Minibinder design against the DUF6228 family protein from Crossiella equi

Target, the DUF6228 family protein (the sequence may be one domain of it): MTELTVRCTHAPRRHLTLSERELDDMTLRFCVDVRDDELDVHVHAVEFQPWDIDGLPGLVDGLLADFTGWTGERRWQGEHLDLAATFHSGGHIRLKWTVRPTPPYEDAWELSLFTWVEAGEGLRQLAGDVRAFFDRRR

Starting binder, an 89-residue helical minibinder: MSVEEAFKELEEALDELEKVYNLYKSGKASFEELSKAHKEAKKKFKEVLKAMGGDEKYVEKYPDLFERMKNYDQAFYSIAREHREKKRQ

Folding the sequences together gives this model.
């Protein structure tokens, strides 16, 4: 698995793609693309340290473990990428992805994108896809 | 550089980061000073990863240094996000 695409259930043209993964000395590097109507953003040099490689999939697995619902926001934060998740009635989960070209202490732009996923099979598939992309043995 | 030298440099950078972090929390260092110390520690950490060639035995040999770097990295991004939001108000 060399790409991960996260599509919004409610707006299928809206998606975030992680690609061009390269594992080098326990550091995972990849690109992030965000696409929607009138939007096309590419961030080249995202780096995940070992705790990031475990942390983002761990957050998503935690959402799956609580598929019947939670209150408030579940969050993971990194240098170039953040994820926040809220649970809504009817088993609709809203994911807020924040993408930035530089670390958050630099004065540059950032972009937030909402994607929706259904609790149950949709979330199970997302968790599997995330685990596959961040698998260190690849 | 040898793996042992890379870890020594990382430890020195983390010790400096700890000093600056404590000064930052007490209001005696700026966010810019904290950022500089964090960037230096992160640079040394990346040099450690390169020197050890992905050999996981070194994580077990220096577990405290890995834990320190992880904790400071995670704490710093929370602080940086708050700082960025304050500048926008």
């Amino acid at each position: 698995m060399t790409e991960l695409t996260v599509r919004c259930t409610h707006a299928p043209r809206r998606h975030l793609t992680l690609s061009e993964r390269e594992l080098d000395d326990m550091t995972l590097r990849f690109c992030v693309d965000v696409r929607d109507d009138e939007l096309d953003v590419h961030v080249h040099a995202v780096e995940f340290q070992p705790w990031d490689i475990d942390g983002l999939p761990g957050l998503v697995d935690g959402l799956l473990a609580d598929f019947t619902g939670w209150t408030g926001e579940r969050r993971w934060q990194g240098e170039h990428l953040d994820l926040a998740a809220t649970f809504h009635s009817g088993g609709h989960i809203r994911l807020k992805w924040t993408v930035r070209p530089t670390p958050p202490y630099e004065d540059a732009w950032e972009l937030s994108l909402f994607t929706w996923v259904e609790a149950g099979e949709g979330l199970r598939q997302l968790a599997g896809d995330v685990r596959a992309f961040f698998d260190r043995r690849r | 550089m040898s793996v042992e030298e890379a870890f020594k440099e990382l430890e020195e950078a983390l010790d400096e980061l700890e000093k600056v972090y404590n000064l930052y929390k007490s209001g005696k260092a700026s966010f810019e000073e904290l950022s500089k110390a964090h960037k230096e520690a992160k640079k040394k950490f990346k040099e450690v990863l390169k020197a050890m060639g992905g050999d996981e035995k070194y994580v077990e040999k220096y577990p405290d240094l890995f834990e320190r770097m992880k904790n400071y990295d995670q704490a710093f991004y929370s602080i940086a996000r708050e700082h960025r939001e304050k500048k926008r108000q």

The structures and outcomes on this page are computed, not measured: they are plausible predictions from a structural model, and no experiment has checked them.

The modelled site centres on target Trp51, in a short helix with Pro50 and Asp52. On one side lies a loop with Asp25 and Met26; on the other are Gln77, Gly78 and Glu79, then the loop residues Pro104, Tyr105, Glu106 and Glu110. Much of this surface is acidic, with exposed aromatic rings. In the starting design, binder helix 2 brings Phe45 to Trp51 and Lys42 and Lys46 to Glu79 and Glu47. Helix 3 covers Met26 with Glu56 and Val59. Helix 4 lays Met69, Lys70 and Asp73 on Trp51, Tyr77 against Gly78, Glu79 and Pro104, and Arg84 beside Glu110.

Each round below makes one or more substitutions in the best design so far. A variant predicted to bind better replaces it, and all its substitutions carry forward.

Round 1. The p.Tyr77Glu/p.Ser78Gln/p.Arg84Lys variant of the binder is predicted to engage the target much less strongly than the best design so far, which is kept. All three residues are in helix 4. Tyr77 packs on target Gly78, Glu79 and Pro104 and hydrogen-bonds to Glu79; Glu77 keeps only the contact with Glu79. Gln78 finds no steady partner, and Lys84 loses the salt bridge Arg84 makes with target Glu110. A likely factor is the negative charge now facing Glu79, though the three changes cannot be separated.

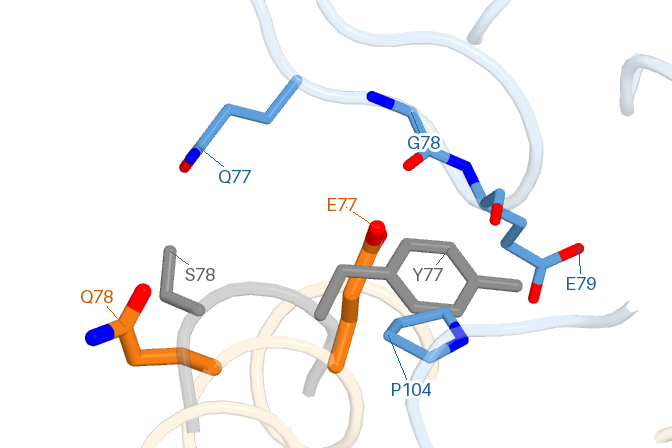
Close-up of p.Tyr77Glu and p.Ser78Gln near target Gln77, Gly78, Glu79 and Pro104, with the old side chains in gray, the new ones in orange and the target's residues in blue. Only one of the repeated predictions is pictured each time, with dashes for its possible hydrogen bonds; only those that persist from model to model count as bonds in the text.

Round 2. There is reason to expect that p.Met69Phe makes binding much weaker than in the best design so far, which stays in place. Met69, in helix 4, packs on target Trp51, and so does Phe69. Elsewhere, binder Lys42 loses its packing on target Gln49. These contacts hardly account for so large a drop; perhaps a flexible methionine suits the Trp51 ring better than a stiffer phenylalanine.

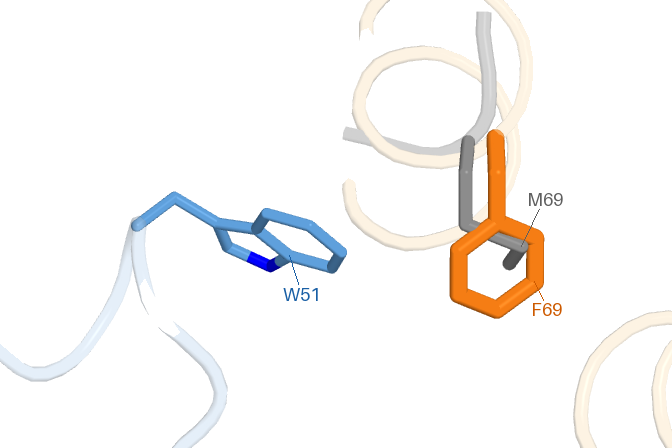
Close-up of p.Met69Phe at target Trp51.

Round 3. The combination p.Met52Trp/p.Met69Phe/p.Tyr77Lys is predicted to make binding much weaker than in the best design so far, so none of it is kept. At the end of helix 2, Trp52 packs on target Met26, which Met52 only grazes, but Val59 loses its own packing there. Phe69 still packs on Trp51. Lys77 gains a salt bridge with target Asp52 and gives up Pro104. Since p.Met69Phe alone already brings a large predicted loss, the other two changes cannot be judged here.

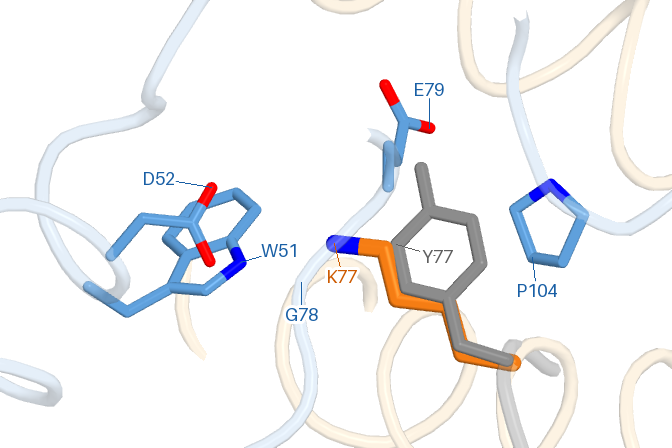
Close-up of p.Tyr77Lys near target Trp51, Asp52, Gly78, Glu79 and Pro104.

Round 4. p.Lys42Glu appears to impair predicted binding to the target relative to the best design so far, which remains the reference. Lys42, in helix 2, packs on target Gln49 and forms a salt bridge with Glu79. Glu42 loses both and sits close to Glu79 with the same charge, while the neighbouring binder Tyr77 loses its hydrogen bond to Glu79. The likely reason is attraction replaced by repulsion.

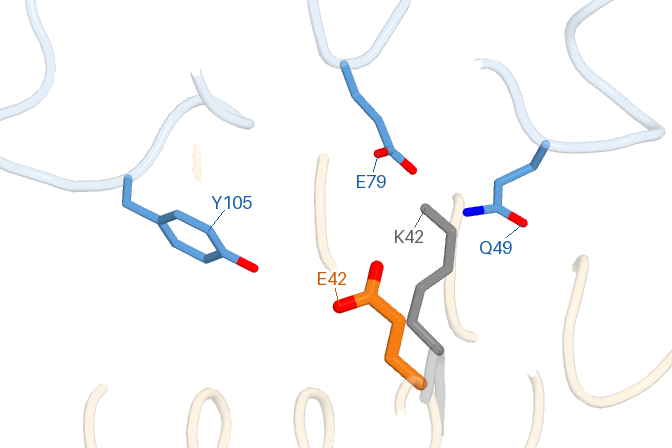
Close-up of p.Lys42Glu near target Gln49, Glu79 and Tyr105.

Round 5. Effect on predicted affinity, p.Asp73Glu: none expected, or close to it, so the best design so far is unchanged. Asp73, in helix 4, hydrogen-bonds to target Trp51 and packs on it, despite lying near the like-charged Asp52. Glu73 does all of this too. The two acids share a charge and differ only slightly in length, which probably explains the similar result.

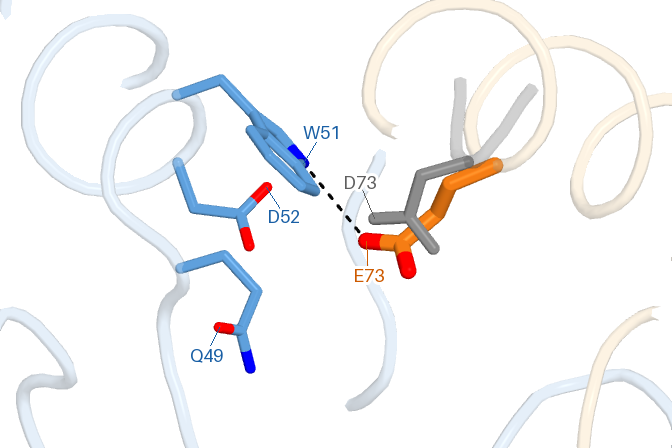
Close-up of p.Asp73Glu near target Gln49, Trp51 and Asp52.

Round 6. The p.Glu56Leu/p.Phe66Tyr/p.Tyr77Phe variant is predicted to engage the target less strongly than the best design so far and is not kept. In helix 3, Leu56 packs on target Met26 as Glu56 does, but nearby Val59 loses its contact there. At the start of helix 4, Tyr66 gains packing on Pro50 and Trp51. Phe77 keeps the packing of Tyr77 but, without a hydroxyl, not its hydrogen bond to Glu79. That loss may contribute, but the round does not isolate it.

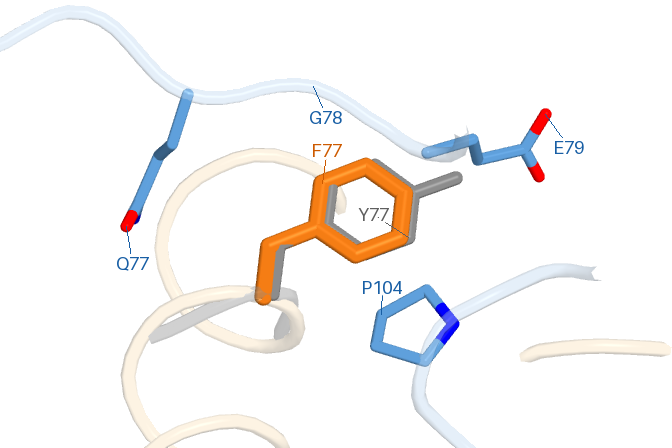
Close-up of p.Tyr77Phe near target Gln77, Gly78, Glu79 and Pro104.

Round 7. There is reason to expect that p.Lys42Leu/p.Met69Leu/p.Ser78Glu makes binding weaker than in the best design so far, which is retained. Leu42 gives up the Lys42 salt bridge with target Glu79 and its packing on Gln49, and merely brushes Trp51. Leu69 still packs on Trp51, and Glu78, like Ser78, makes only marginal contact with Gln77. Losing the positive charge at 42 is a plausible cause, though the changes came together.

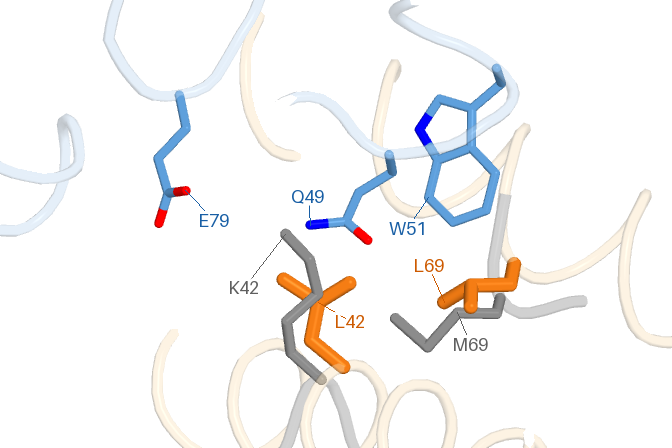
Close-up of p.Lys42Leu and p.Met69Leu near target Gln49, Trp51 and Glu79.

Round 8. p.Phe45Tyr is predicted to make binding stronger than in the best design so far, and it becomes the new reference, with Tyr45 carried forward. Phe45, in helix 2, packs on target Trp51. Tyr45 keeps that packing, adds packing on Gln49 and hydrogen-bonds to it. Some contacts disappear elsewhere, including Phe31 on Tyr105. The likely gain is a polar group that reaches Gln49 while the aromatic ring stays on Trp51.

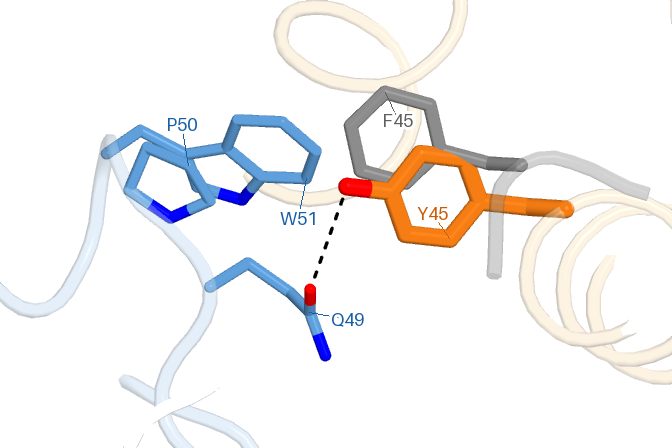
Close-up of p.Phe45Tyr near target Gln49, Pro50 and Trp51.

Round 9. The set p.Gly54Ser/p.Gln74Leu/p.Tyr77Arg appears to impair predicted binding relative to the best design so far, and is dropped. In the loop after helix 2, Gly54 makes a backbone hydrogen bond to target Asp25, which Ser54 loses. Leu74 packs on Trp51, where Gln74 has only slight contact. Arg77 gains a salt bridge with Asp52 but leaves Gln77, Gly78 and Pro104. Tyr45 also loses its contacts with Gln49. With so much changing, no single cause stands out.

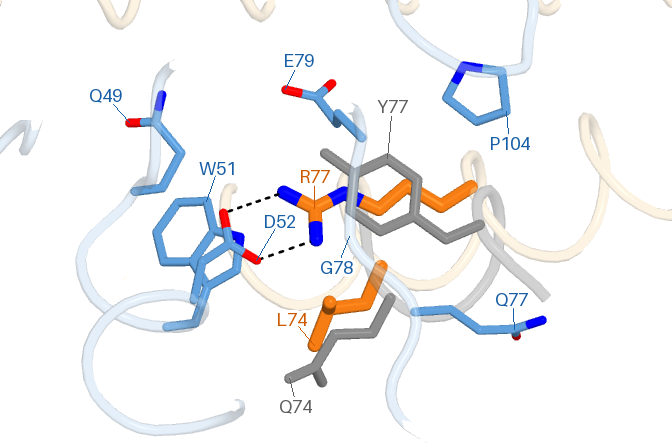
Close-up of p.Tyr77Arg and p.Gln74Leu near target Gln49, Trp51, Asp52, Gln77, Gly78, Glu79 and Pro104.

Round 10. Effect on predicted affinity, p.Lys70Leu: strongly detrimental, and the best design so far stands. Lys70, in helix 4, packs on target Trp51, and Leu70 does the same. The whole binder, however, shifts in its modelled pose, and Arg81 leaves target Gln77. The local contacts do not explain why losing this lysine costs so much.

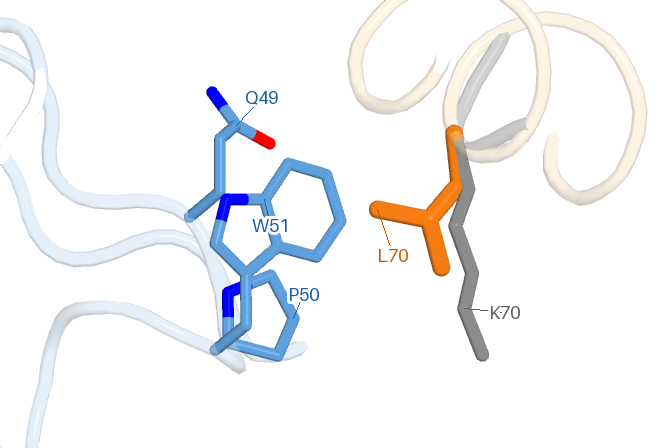
Close-up of p.Lys70Leu near target Gln49, Pro50 and Trp51, with the old binder laid onto the new pose.

Round 11. The p.Lys39Asp variant is predicted to engage the target less strongly than the best design so far, which is kept. Lys39, in helix 2, packs on target Tyr105 and forms a salt bridge with Glu106. Asp39 hydrogen-bonds to Tyr105 instead, and the salt bridge is gone. Its negative charge cannot pair with Glu106, which probably outweighs the new hydrogen bond.

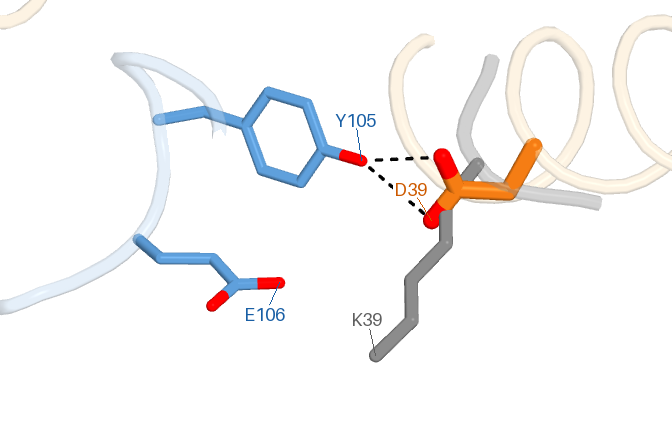
Close-up of p.Lys39Asp near target Tyr105 and Glu106.

Round 12. There is reason to expect that p.Lys46Phe/p.Lys70Thr/p.Tyr77Arg makes binding much weaker than in the best design so far, and nothing is carried forward. Before the change, Lys46 in helix 2 forms a salt bridge with target Glu47, Lys70 packs on Trp51, and Tyr77 covers Gln77, Gly78, Glu79 and Pro104. The model does not settle on a trustworthy placement for the variant, so its new contacts cannot be read, and the loss cannot be assigned to any one change.

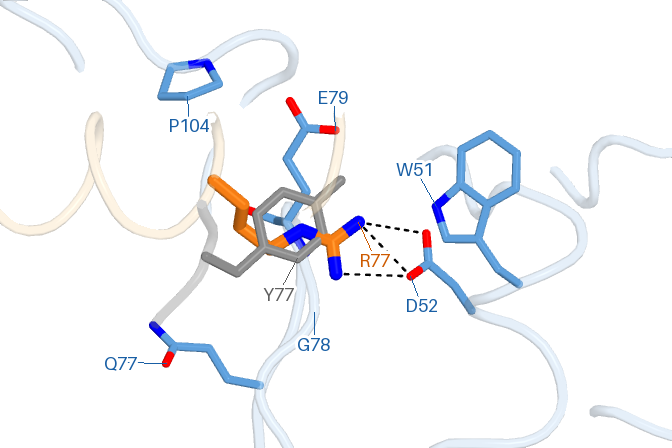
Close-up of p.Tyr77Arg near target Trp51, Asp52, Gln77, Gly78, Glu79 and Pro104.

Round 13. p.Lys42Gln is predicted to make binding much weaker than in the best design so far, so Lys42 remains. Gln42 exchanges the salt bridge with target Glu79 for hydrogen bonds to Glu79 and Tyr105. The lost positive charge is the likely cost, but the contacts alone do not explain its size.

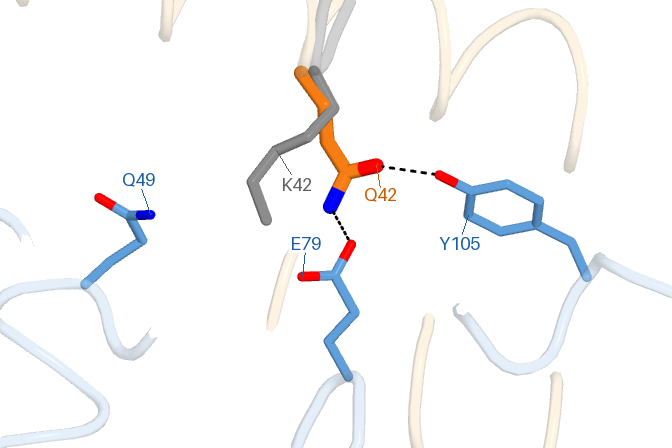
Close-up of p.Lys42Gln near target Gln49, Glu79 and Tyr105.

Round 14. The trio p.Tyr45Ser/p.Leu49Phe/p.Gln74His appears to impair predicted binding severely relative to the best design so far, and is set aside. Ser45 loses the hydrogen bond to target Gln49 and nearly all contact with Trp51. Phe49, also in helix 2, gains packing on Asp25, Met26, Pro50 and Trp51, and His74 hydrogen-bonds to Asp52. The pose shifts as well, and Lys39 leaves Tyr105 and Glu106. Losing the aromatic ring at 45 may matter, but the round does not isolate it.

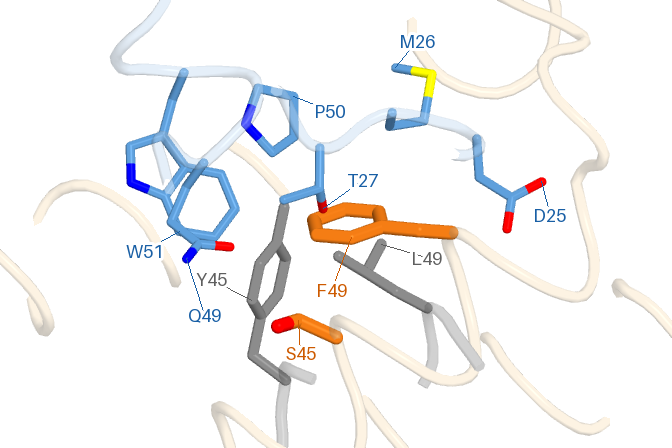
Close-up of p.Leu49Phe and p.Tyr45Ser near target Asp25, Met26, Thr27, Gln49, Pro50 and Trp51.

Round 15. Effect on predicted affinity, p.Glu56Met/p.Arg81Gly/p.Lys87Ala: beneficial relative to the best design so far, so all three carry forward. Met56 packs on target Asp25 as well as Met26, where Glu56 reaches only Met26. Arg81 packs on Arg75 and Gln77 but lies close to the like charge of Arg75; Gly81 keeps only slight contact with Gln77. Residue 87 has no steady contact either way. A nonpolar side chain on Met26 and relief of the Arg81 repulsion are both plausible reasons, and they cannot be told apart here.

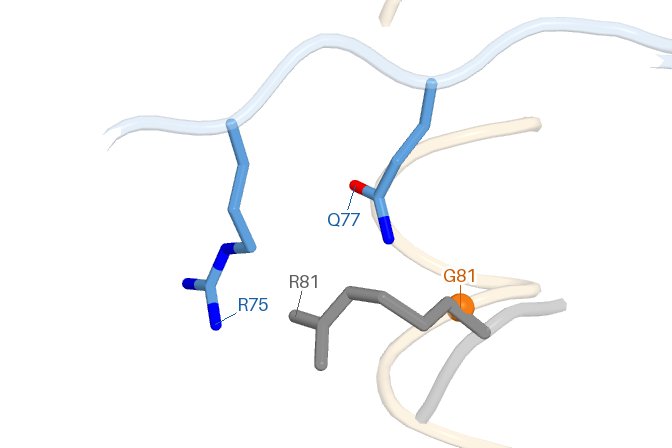
Close-up of p.Arg81Gly near target Arg75 and Gln77.

Round 16. The p.Tyr77Arg variant is predicted to engage the target less strongly than the best design so far, which is unchanged. Arg77 gains a salt bridge with target Asp52 and a hydrogen bond to the backbone of Gln77, but loses packing on Glu79 and Pro104. Ala80 also leaves Pro104. Here the change stands alone, and it suggests that the aromatic packing of Tyr77 is worth more than the new charge pairing.

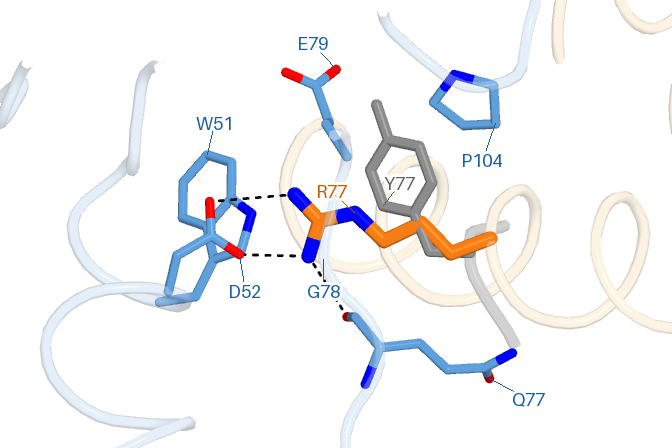
Close-up of p.Tyr77Arg, made as a single change, near target Trp51, Asp52, Gln77, Gly78, Glu79 and Pro104.

Round 17. There is reason to expect that p.Lys39Ile/p.Lys42Gln/p.Tyr77Phe makes binding much weaker than in the best design so far, which is retained. Ile39 still packs on target Tyr105 but loses the salt bridge with Glu106. Gln42 loses the one with Glu79 and hydrogen-bonds to Tyr105. Phe77 shifts its packing from Gln77 and Pro104 towards Tyr105. Two lost positive charges facing an acidic surface are a likely part of the cost, though the shares are unknown.

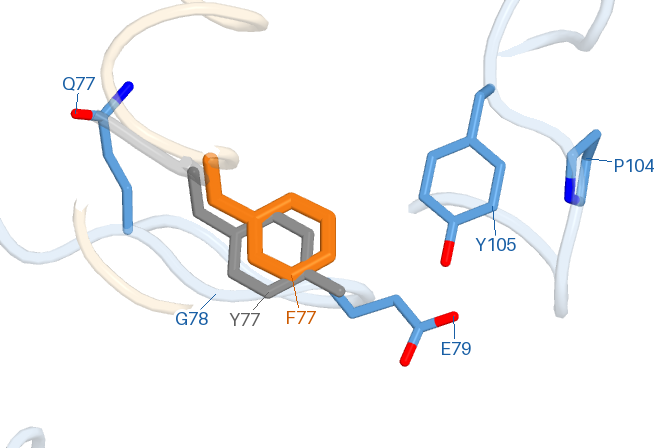
Close-up of p.Tyr77Phe near target Gln77, Gly78, Glu79, Pro104 and Tyr105.

Round 18. p.Arg88Gly is predicted to make binding no different, or nearly so, from the best design so far, which is kept. Arg88, near the end of helix 4, forms a salt bridge with target Glu110 but sits close to the like-charged Lys96. Gly88 touches nothing steadily, while binder Glu85 gains a salt bridge with target Arg75. Gains and losses may roughly cancel.

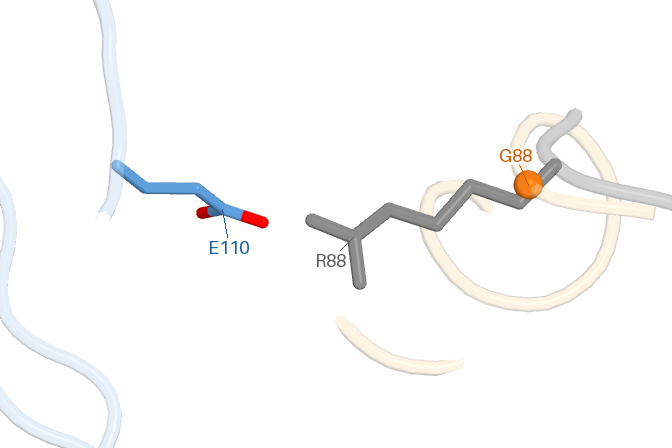
Close-up of p.Arg88Gly near target Glu110.

The best design overall is the one from round 15, which differs from the start by p.Phe45Tyr/p.Glu56Met/p.Arg81Gly/p.Lys87Ala and is predicted to bind better than it.

Final binder: MSVEEAFKELEEALDELEKVYNLYKSGKASFEELSKAHKEAKKKYKEVLKAMGGDMKYVEKYPDLFERMKNYDQAFYSIAGEHREKARQ

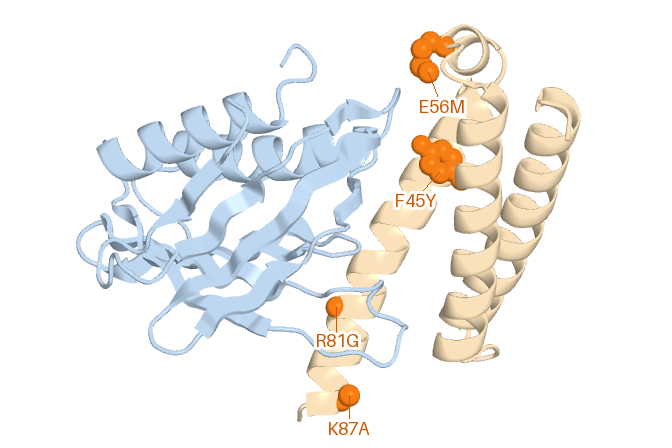
The whole final complex, with the target in pale blue, the binder in pale orange and the side chains that differ from the start as orange spheres.

What this target wants from a binder

The predictions favor a binder built around target Trp51. Position 45 wants an aromatic ring with a polar group: tyrosine does better than phenylalanine by also reaching Gln49. Position 69 favors methionine; phenylalanine costs a great deal, and leucine appears only in a weaker combination. Position 70 favors lysine, for reasons the contacts leave open. Position 73 accepts either acid.

Around that centre, the acidic surface favors positive charge. Lys42 facing Glu79 is the clearest case, since glutamate and glutamine both weaken predicted binding on their own, as does a combination containing leucine. Lys39 is best kept opposite Glu106, and aspartate there is a poor exchange. Lys46 with Glu47 and Arg84 with Glu110 fit the same pattern, but neither is tested alone. Not every such pair matters: Arg88 seems dispensable.

Position 77 favors tyrosine against Gly78, Glu79 and Pro104. Arginine is weaker there by itself; glutamate, lysine and phenylalanine appear only in weaker combinations. Near Met26, methionine at 56 is promising, but its benefit is not separated from the loss of Arg81, and leucine at 56 occurs in a weaker combination. The main things to avoid are negative charge facing Glu79 or Glu106, and trading the packing of Tyr77 for a new salt bridge.